# Fitting a minibinder to the C-terminal domain of a lysidine-tRNA(Ile) synthetase

This site poses a mixed chemical problem. Its strands display hydrophobic side chains next to charged ones, and the adjoining loops are rich in glycine and glutamate. A binder has to cover nonpolar surface while making up for the water it strips from nearby polar groups.

The target is a lysidine-tRNA(Ile) synthetase C-terminal domain-containing protein from Oscillospiraceae: MNLDGETAPEGTPWRCRCQTTTCPAEGEPGVLYLSREAVEGELMLRPRQTGDEIALPRRGGTKTVKKLFIDEKVPRRDRERVPVLADGAGVLAVAGFGADQSRLAQPGQPAYALIFWKKE

The starting design is a 92-residue minibinder: SRRGYRVEAYRMYGTLWLVQVRKRGGDELPRRALGIAEAVMREVLAANRPGEPIPVAMLILERDSSGDWYLTIYLFFADREQARRVARALQQ

Backbone model:
């Protein structure tokens, strides 16, 4: 994926902007700030995979991405088109839902600013 | 738009909406970028109705491989109708 620009995951209506930055004291509602130091290996945008898990902030802990989509009533036909941001250690974020709480940057830390939106 | 903006509105997640305002320019653009952002925010305020929140903005100033400068302003809204109205105002 493009770490300082826009990425258009193939076969999806989703777009992503990633920008290298420093985590601000106060963020924006639509921007995820991921710790660059928490990344393990290569960042990639991909469909969900069996066993993918995420622990969203204030959501009561870890759940599979499959269960997240069921709980949030994501239509079955869309589930394979939702980008998952992952590295060698697992999932960092799911488009439309947010980032794993263990991957979030703190103010002042090196970060990736991450924005997801639908082109259609 | 007559001001040279490319303006698009997109759904993000939940009730969040993104209005993306992009302007291309030459080597003068970096110096003008904050003034352009101020003008955009004035248009947002003029388009707001009573009680509507002022969106948070993210500004990206970047140069492409051809040497052209681009300013992109990302405006984040919690309401679809506000976002669409603002986008229409900026498109004029």
């Amino acid at each position: 994926m493009n770490l300082d620009g826009e990425t258009a995951p193939e076969g999806t209506p989703w777009r992503c902007r990633c920008q290298t930055t420093t985590c601000p004291a106060e963020g924006e509602p639509g921007v995820l700030y991921l710790s660059r130091e928490a990344v393990e290996g290569e960042l990639m945008l991909r469909p969900r995979q069996t066993g993918d898990e995420i622990a969203l902030p204030r959501r009561g802990g870890t759940k599979t991405v499959k269960k997240l989509f069921i709980d949030e009533k994501v239509p079955r036909r869309d589930r394979e088109r939702v980008p998952v941001l992952a590295d060698g250690a697992g999932v960092l974020a799911v488009a439309g839902f947010g980032a794993d709480q263990s991957r979030l940057a703190q103010p002042g830390q090196p970060a990736y600013a991450l924005i997801f939106w639908k082109k259609e | 738009s007559r001001r040279g903006y490319r303006v698009e509105a997109y759904r993000m997640y939940g009730t969040l909406w993104l209005v993306q305002v992009r302007k291309r320019g030459g080597d003068e653009l970096p110096r003008r970028a904050l003034g352009i952002a101020e003008a955009v925010m004035r248009e947002v305020l003029a388009a707001n109705r009573p009680g509507e929140p002022i969106p948070v903005a993210m500004l990206i100033l970047e140069r492409d491989s051809s040497g052209d400068w681009y300013l992109t302003i990302y405006l984040f809204f919690a309401d679809r109708e506000q976002a669409r109205r603002v986008a229409r105002a900026l498109q004029q």

Nothing here is measured in a lab: the structures and the effect of every substitution are computed predictions. Each mutant is made from the template, meaning the best design so far, and compared with it. The binder meets the target mainly through four strands.

## The charged flank around target Glu6 and Arg17

With glutamate in place of Arg22, on the binder's second strand, computed binding goes down. The arginine forms a salt bridge with target Glu6, although it also lies near the positive charge of target Arg17. Glutamate finds no lasting partner, not even Arg17. Losing the bridge apparently costs more than relieving the repulsion returns.

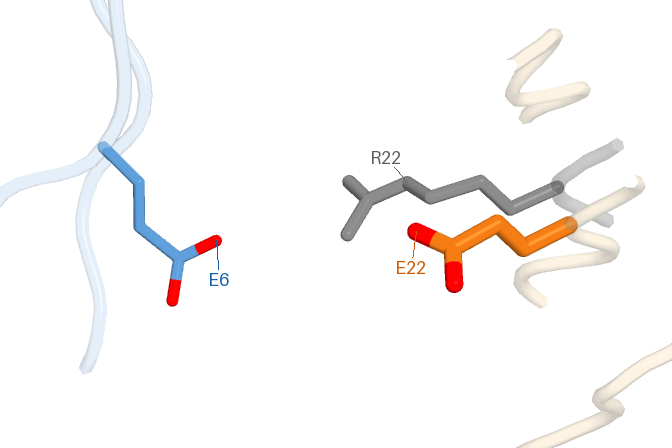
Glutamate (orange, the new side chain) in place of binder Arg22 (gray, the old one), with target Glu6 in blue. Throughout, dashed lines are the polar contacts of just the one model drawn; the description keeps to bonds found in a majority of the models.

A double mutant has asparagine in place of Arg22 and tryptophan in place of Glu62, on the third strand, and is predicted to bind more weakly. Both salt bridges disappear: Asn22 has no stable contact to replace the one with target Glu6, and Trp62 only grazes target Arg17. Binder Met58 also comes away from target Ile115. The cost cannot be divided between the two substitutions.

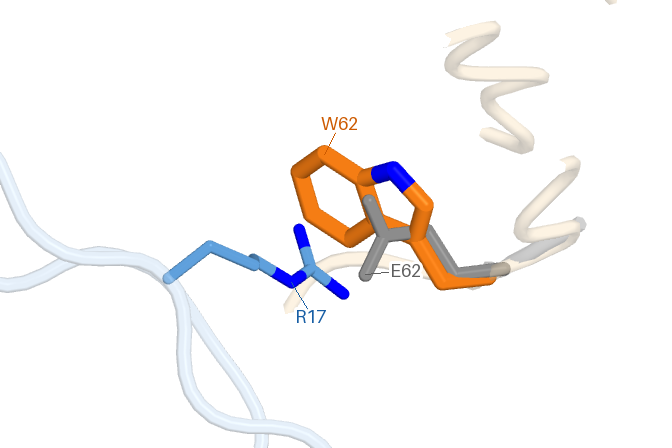
Tryptophan in place of binder Glu62, beside target Arg17.

Lysine in place of Arg22 leaves computed binding about where it is. Lysine keeps the salt bridge to target Glu6, and binder Gln20 now touches target Trp117. Taken with glutamate and asparagine, this suggests that position 22 needs a positive charge on a long side chain, which either basic residue supplies. The template keeps its arginine.

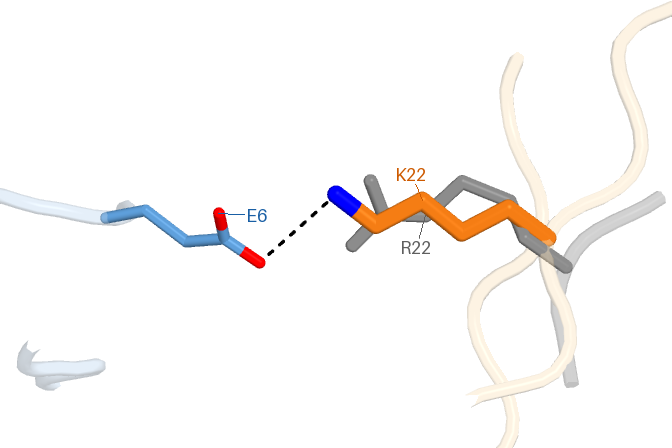
Lysine in place of binder Arg22, with target Glu6.

## The sheet face and its borders

The mutant with phenylalanine in place of Leu18, on the second strand, is predicted to bind more weakly. Both side chains rest against target Trp117, but elsewhere binder Arg11 loses its backbone hydrogen bond to target Lys118, and binder Phe76 trades target Ile115 for Pro29. The larger, stiffer ring probably shifts the way the sheet sits.

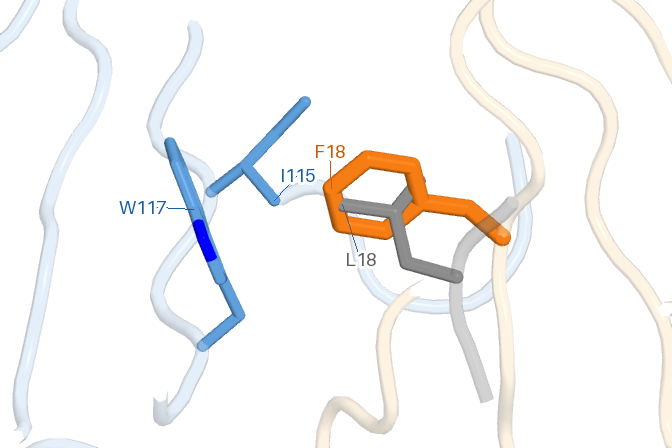
Phenylalanine in place of binder Leu18, near target Ile115 and Trp117.

Glutamate in place of Tyr74, on the fourth strand, sends computed binding sharply down. The tyrosine lies against target Arg17 and Ile115, where a flat ring suits both a guanidinium group and an aliphatic side chain. The mutant cannot be placed reliably on the target, so its contacts are unknown. A carboxylate could in principle pair with Arg17, but it presumably cannot replace the ring's packing.

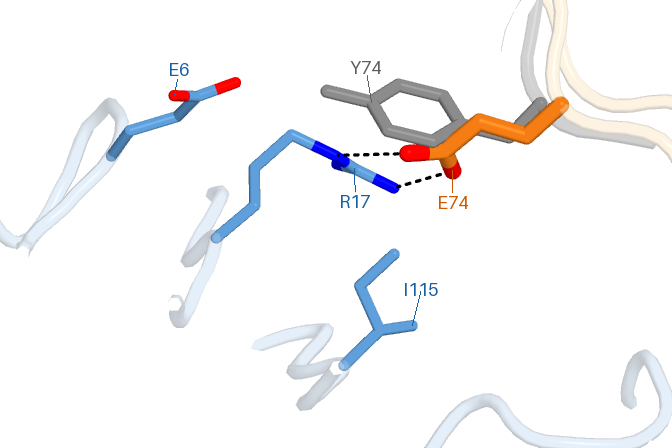
Glutamate in place of binder Tyr74, with target Glu6, Arg17 and Ile115.

On the first strand, methionine in place of Arg11 makes no appreciable difference to computed binding. This residue holds target Lys118 through a hydrogen bond between the two backbones, which methionine makes too, and that probably explains why the charge is dispensable. Binder Phe76 loses contact with target Glu28 at no evident cost. The substitution is not carried forward.

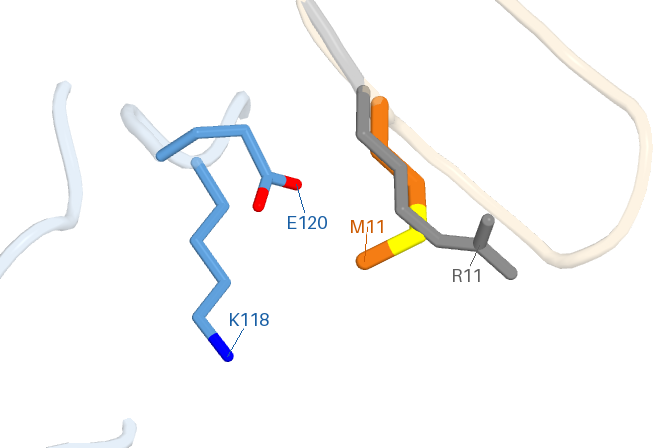
Methionine in place of binder Arg11, alongside target Lys118 and Glu120.

Combining tryptophan in place of Glu62 with asparagine in place of Phe76 gives a mutant predicted to bind far more weakly. In the template, Glu62 pairs with target Arg17, while Phe76 reaches from the fourth strand to target Glu28, Gly30, Val31 and Ile115. No dependable arrangement of the mutant complex emerges. The earlier mutant containing Trp62 suffers less, which points toward the loss of the phenyl ring, though this pair does not isolate it.

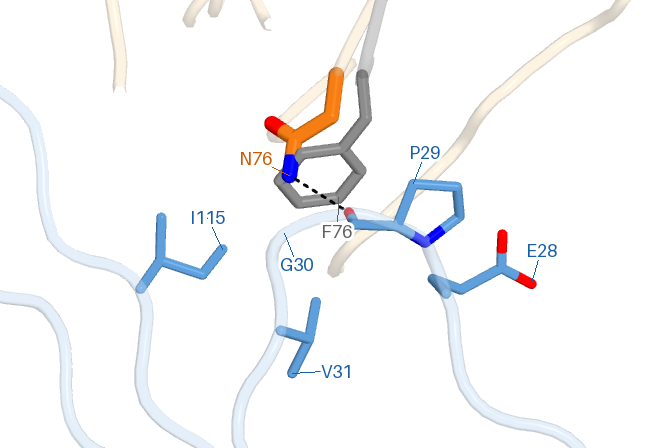
Asparagine in place of binder Phe76, among target Glu28, Pro29, Gly30, Val31 and Ile115.

With glutamate in place of Tyr10, on the first strand, computed binding holds steady. Like the tyrosine, glutamate lies along target Trp117 and Lys119, and it adds a salt bridge to that lysine. Binder Gln20 also meets Trp117. The new ion pair may only repay the cost of desolvating the charges and giving up the ring. Tyr10 stays in the template.

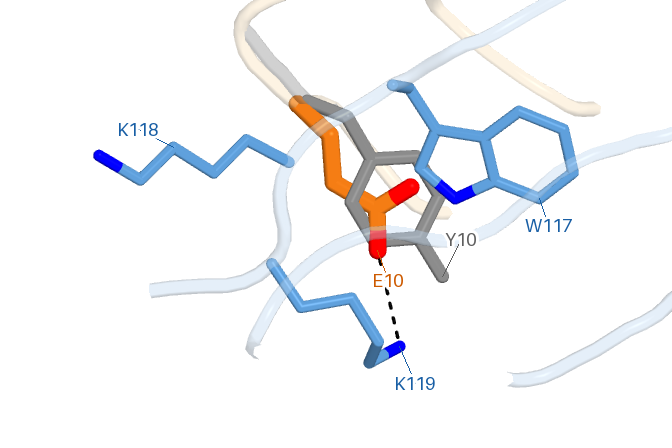
Glutamate in place of binder Tyr10, with target Trp117, Lys118 and Lys119.

Isoleucine in place of Glu62 brings computed binding down. The salt bridge to target Arg17 gives way to a glancing contact with the same residue. Isoleucine generally sits well in a strand, so the likely cause is the missing negative charge, a reading that also fits both mutants with tryptophan here.

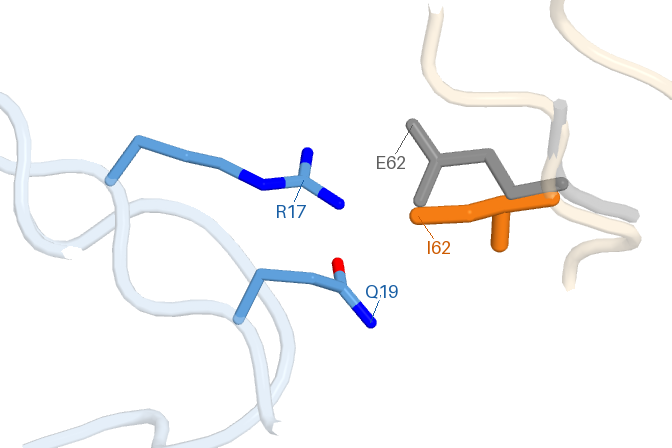
Isoleucine in place of binder Glu62, near target Arg17 and Gln19.

## The target loops around Pro29 and Gly96

A mutant with glycine in place of Tyr13 and tyrosine in place of Leu18 is predicted to bind much more weakly. Tyr13, at the end of the first strand, hydrogen bonds to the backbone of target Pro29 and leans on target Gly96, while Leu18 covers target Trp117. The mutant's position is too uncertain for its contacts to be read. Glycine removes a side chain and may loosen the strand, and tyrosine may crowd position 18 as phenylalanine seems to, so either could contribute.

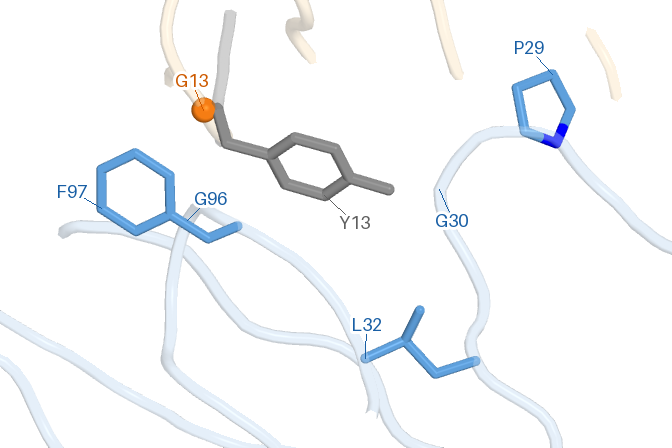
Glycine in place of binder Tyr13, with the mutant laid onto the template's pose beside target Pro29, Gly30, Leu32, Gly96 and Phe97.

With alanine in place of Leu16, on the second strand, computed binding goes up by a large margin. Alanine touches target Pro29 as leucine does, but new contacts appear around it: binder Tyr13 with target Leu32, binder Gln20 with target Trp117, and binder Ala78 with Pro29. Binder Tyr74 gives up target Ile115. My reading is that leucine props the surfaces apart, whereas a methyl group lets the proline loop settle against the sheet. This mutant becomes the template.

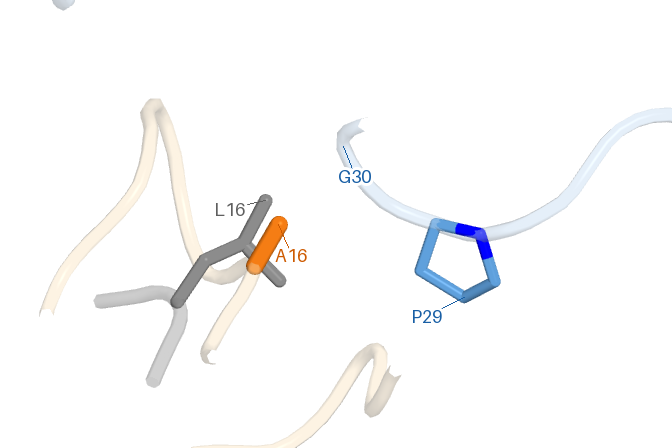
Alanine in place of binder Leu16, facing target Pro29 and Gly30.

Asparagine in place of Tyr13, together with lysine in place of Val56, yields a design predicted to bind more tightly. In the Ala16 template, Tyr13 spreads over target Gly30, Leu32, Gly96 and Phe97. Asparagine keeps the Gly96 contact and hydrogen bonds to the backbones of both glycines, and binder Gly14 gains its own backbone bond to Gly96.

In a binder loop, Lys56 retains the valine's contact with target Glu28 while adding a salt bridge to target Glu26 and a hydrogen bond to the backbone of target Gly27. An amide suits exposed backbone and an amine suits an acidic loop, so neither substitution can take sole credit. Both enter the template.

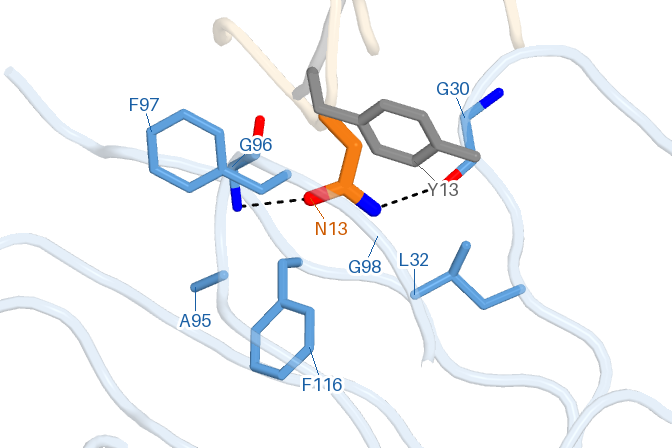
Asparagine in place of binder Tyr13, surrounded by target residues including Gly30, Leu32, Gly96 and Phe97.

Valine in place of Met12, on the first strand, lowers computed binding. Either residue touches target Gly30, but backbone hydrogen bonds are lost on both sides, from binder Arg11 to target Lys118 and from binder Gly14 to target Gly96. A short, branched side chain may fit less easily than flexible methionine and so displace the strand.

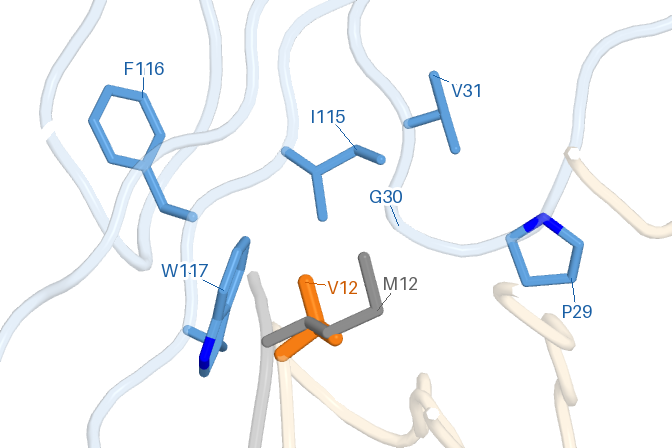
Valine in place of binder Met12, with target Pro29 to Val31 and Ile115 to Trp117.

Given tryptophan in place of Ala16, the design is predicted to bind more weakly. The indole still meets target Pro29, binder Lys56 now touches that proline too, and binder Tyr74 regains target Ile115. However, the hydrogen bonds from binder Asn13 and Gly14 to the target's glycines all vanish. As with leucine, bulk at position 16 seems to hold the target's loops away.

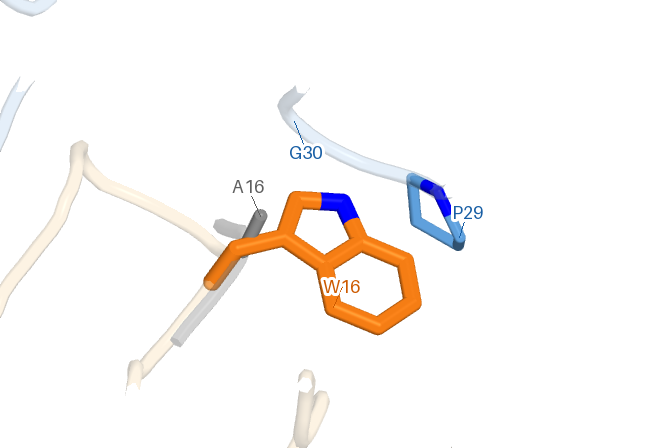
Tryptophan in place of binder Ala16, next to target Pro29 and Gly30.

## The first strand, its turn and the fourth strand

With lysine in place of Arg11 and tryptophan in place of Phe77, computed binding goes down. Lys11 preserves the backbone bond to target Lys118, and either ring at position 77, on the fourth strand, only brushes target Pro29. Binder Ile60 loses target Gln19, but the contacts offer no clear explanation. The tolerance for methionine at position 11 casts suspicion on the tryptophan without settling the matter.

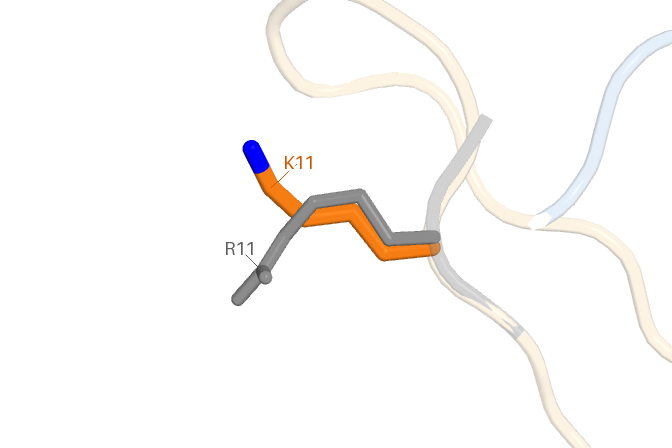
Lysine in place of binder Arg11, with no target residue near enough to be drawn.

Arginine in place of Gly14, in the turn after the first strand, raises computed binding. The glycine's backbone bond to target Gly96 is exchanged for packing and a salt bridge with Glu72, on a target helix. Binder Asn13 loses its hydrogen bonds to target Gly30 and Gly96, while target Glu120 gains a contact with binder Arg11 and a salt bridge with binder Arg80. The new charge pairs appear to outweigh the lost bonds, and Arg14 joins the template.

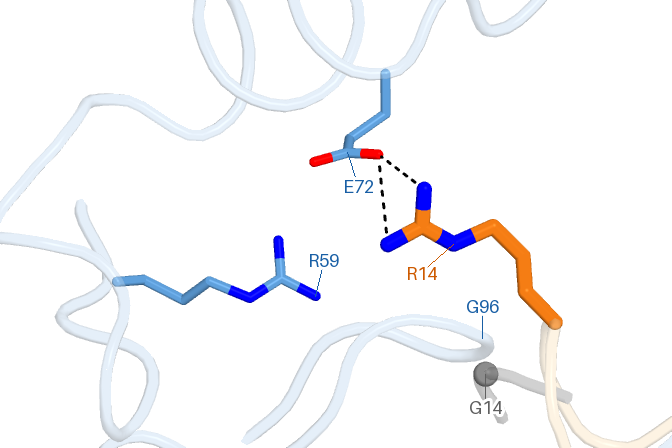
Arginine in place of binder Gly14, with target Arg59, Glu72 and Gly96.

The mutant carrying isoleucine in place of Phe76 is predicted to bind far more weakly. The ring sits against target Glu28, Val31 and Ile115, whereas isoleucine hardly reaches Pro29, Val31 or Ile115. Its neighbours rearrange: binder Met12 and Tyr74 pick up Ile115 as Met58 loses it, and binder Lys56 swaps its hydrogen bond to target Gly27 for a salt bridge with Glu28. Hydrophobicity alone seems insufficient here without the ring's reach and breadth.

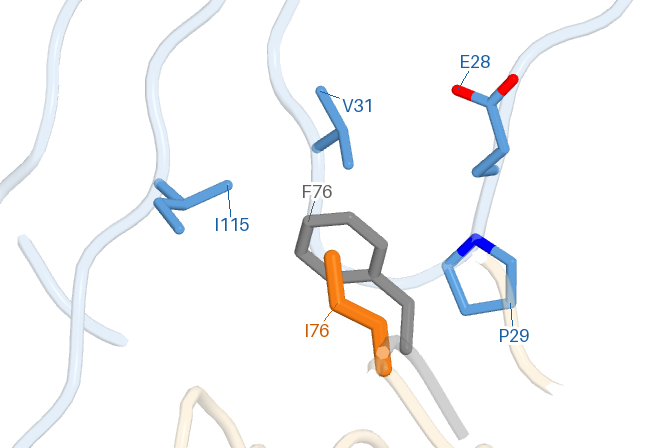
Isoleucine in place of binder Phe76, among target Glu28, Pro29, Val31 and Ile115.

## The interface as a whole

The best design of the series carries Asn13, Arg14, Ala16 and Lys56, and is predicted to bind far more tightly than the starting design, with a confidently modelled interface.

Its sequence is: SRRGYRVEAYRMNRTAWLVQVRKRGGDELPRRALGIAEAVMREVLAANRPGEPIPKAMLILERDSSGDWYLTIYLFFADREQARRVARALQQ

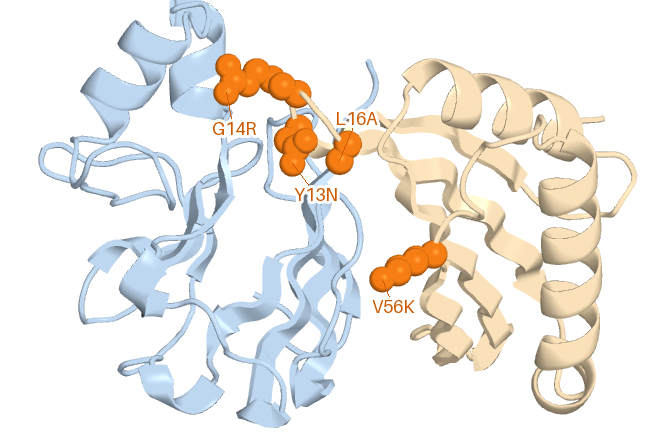
The whole final complex, with the target in pale blue, the binder in pale orange and the side chains that differ from the start as orange spheres.

The predictions favor a binder sheet with a closely fitted nonpolar centre: Phe76 against target Val31 and Ile115, Tyr74 along target Arg17, Leu18 on target Trp117, and flexible Met12 over target Gly30. Position 16, opposite target Pro29, does best with a small side chain, and alanine there gives the largest computed gain.

Around that centre, they favor complementary charges: arginine or lysine at position 22 for target Glu6, glutamate at 62 for target Arg17, and arginine at 14 for target Glu72. Asn13 and Lys56 are favored as a pair beside the target's loops. Positions 10 and 11 look more tolerant, the latter probably because it works through its backbone.

The changes to avoid, on these predictions, are replacing the rings at 74 and 76 with smaller or polar side chains, adding bulk at 16 or 18, shortening position 12 to valine, and removing the charges at 22 and 62.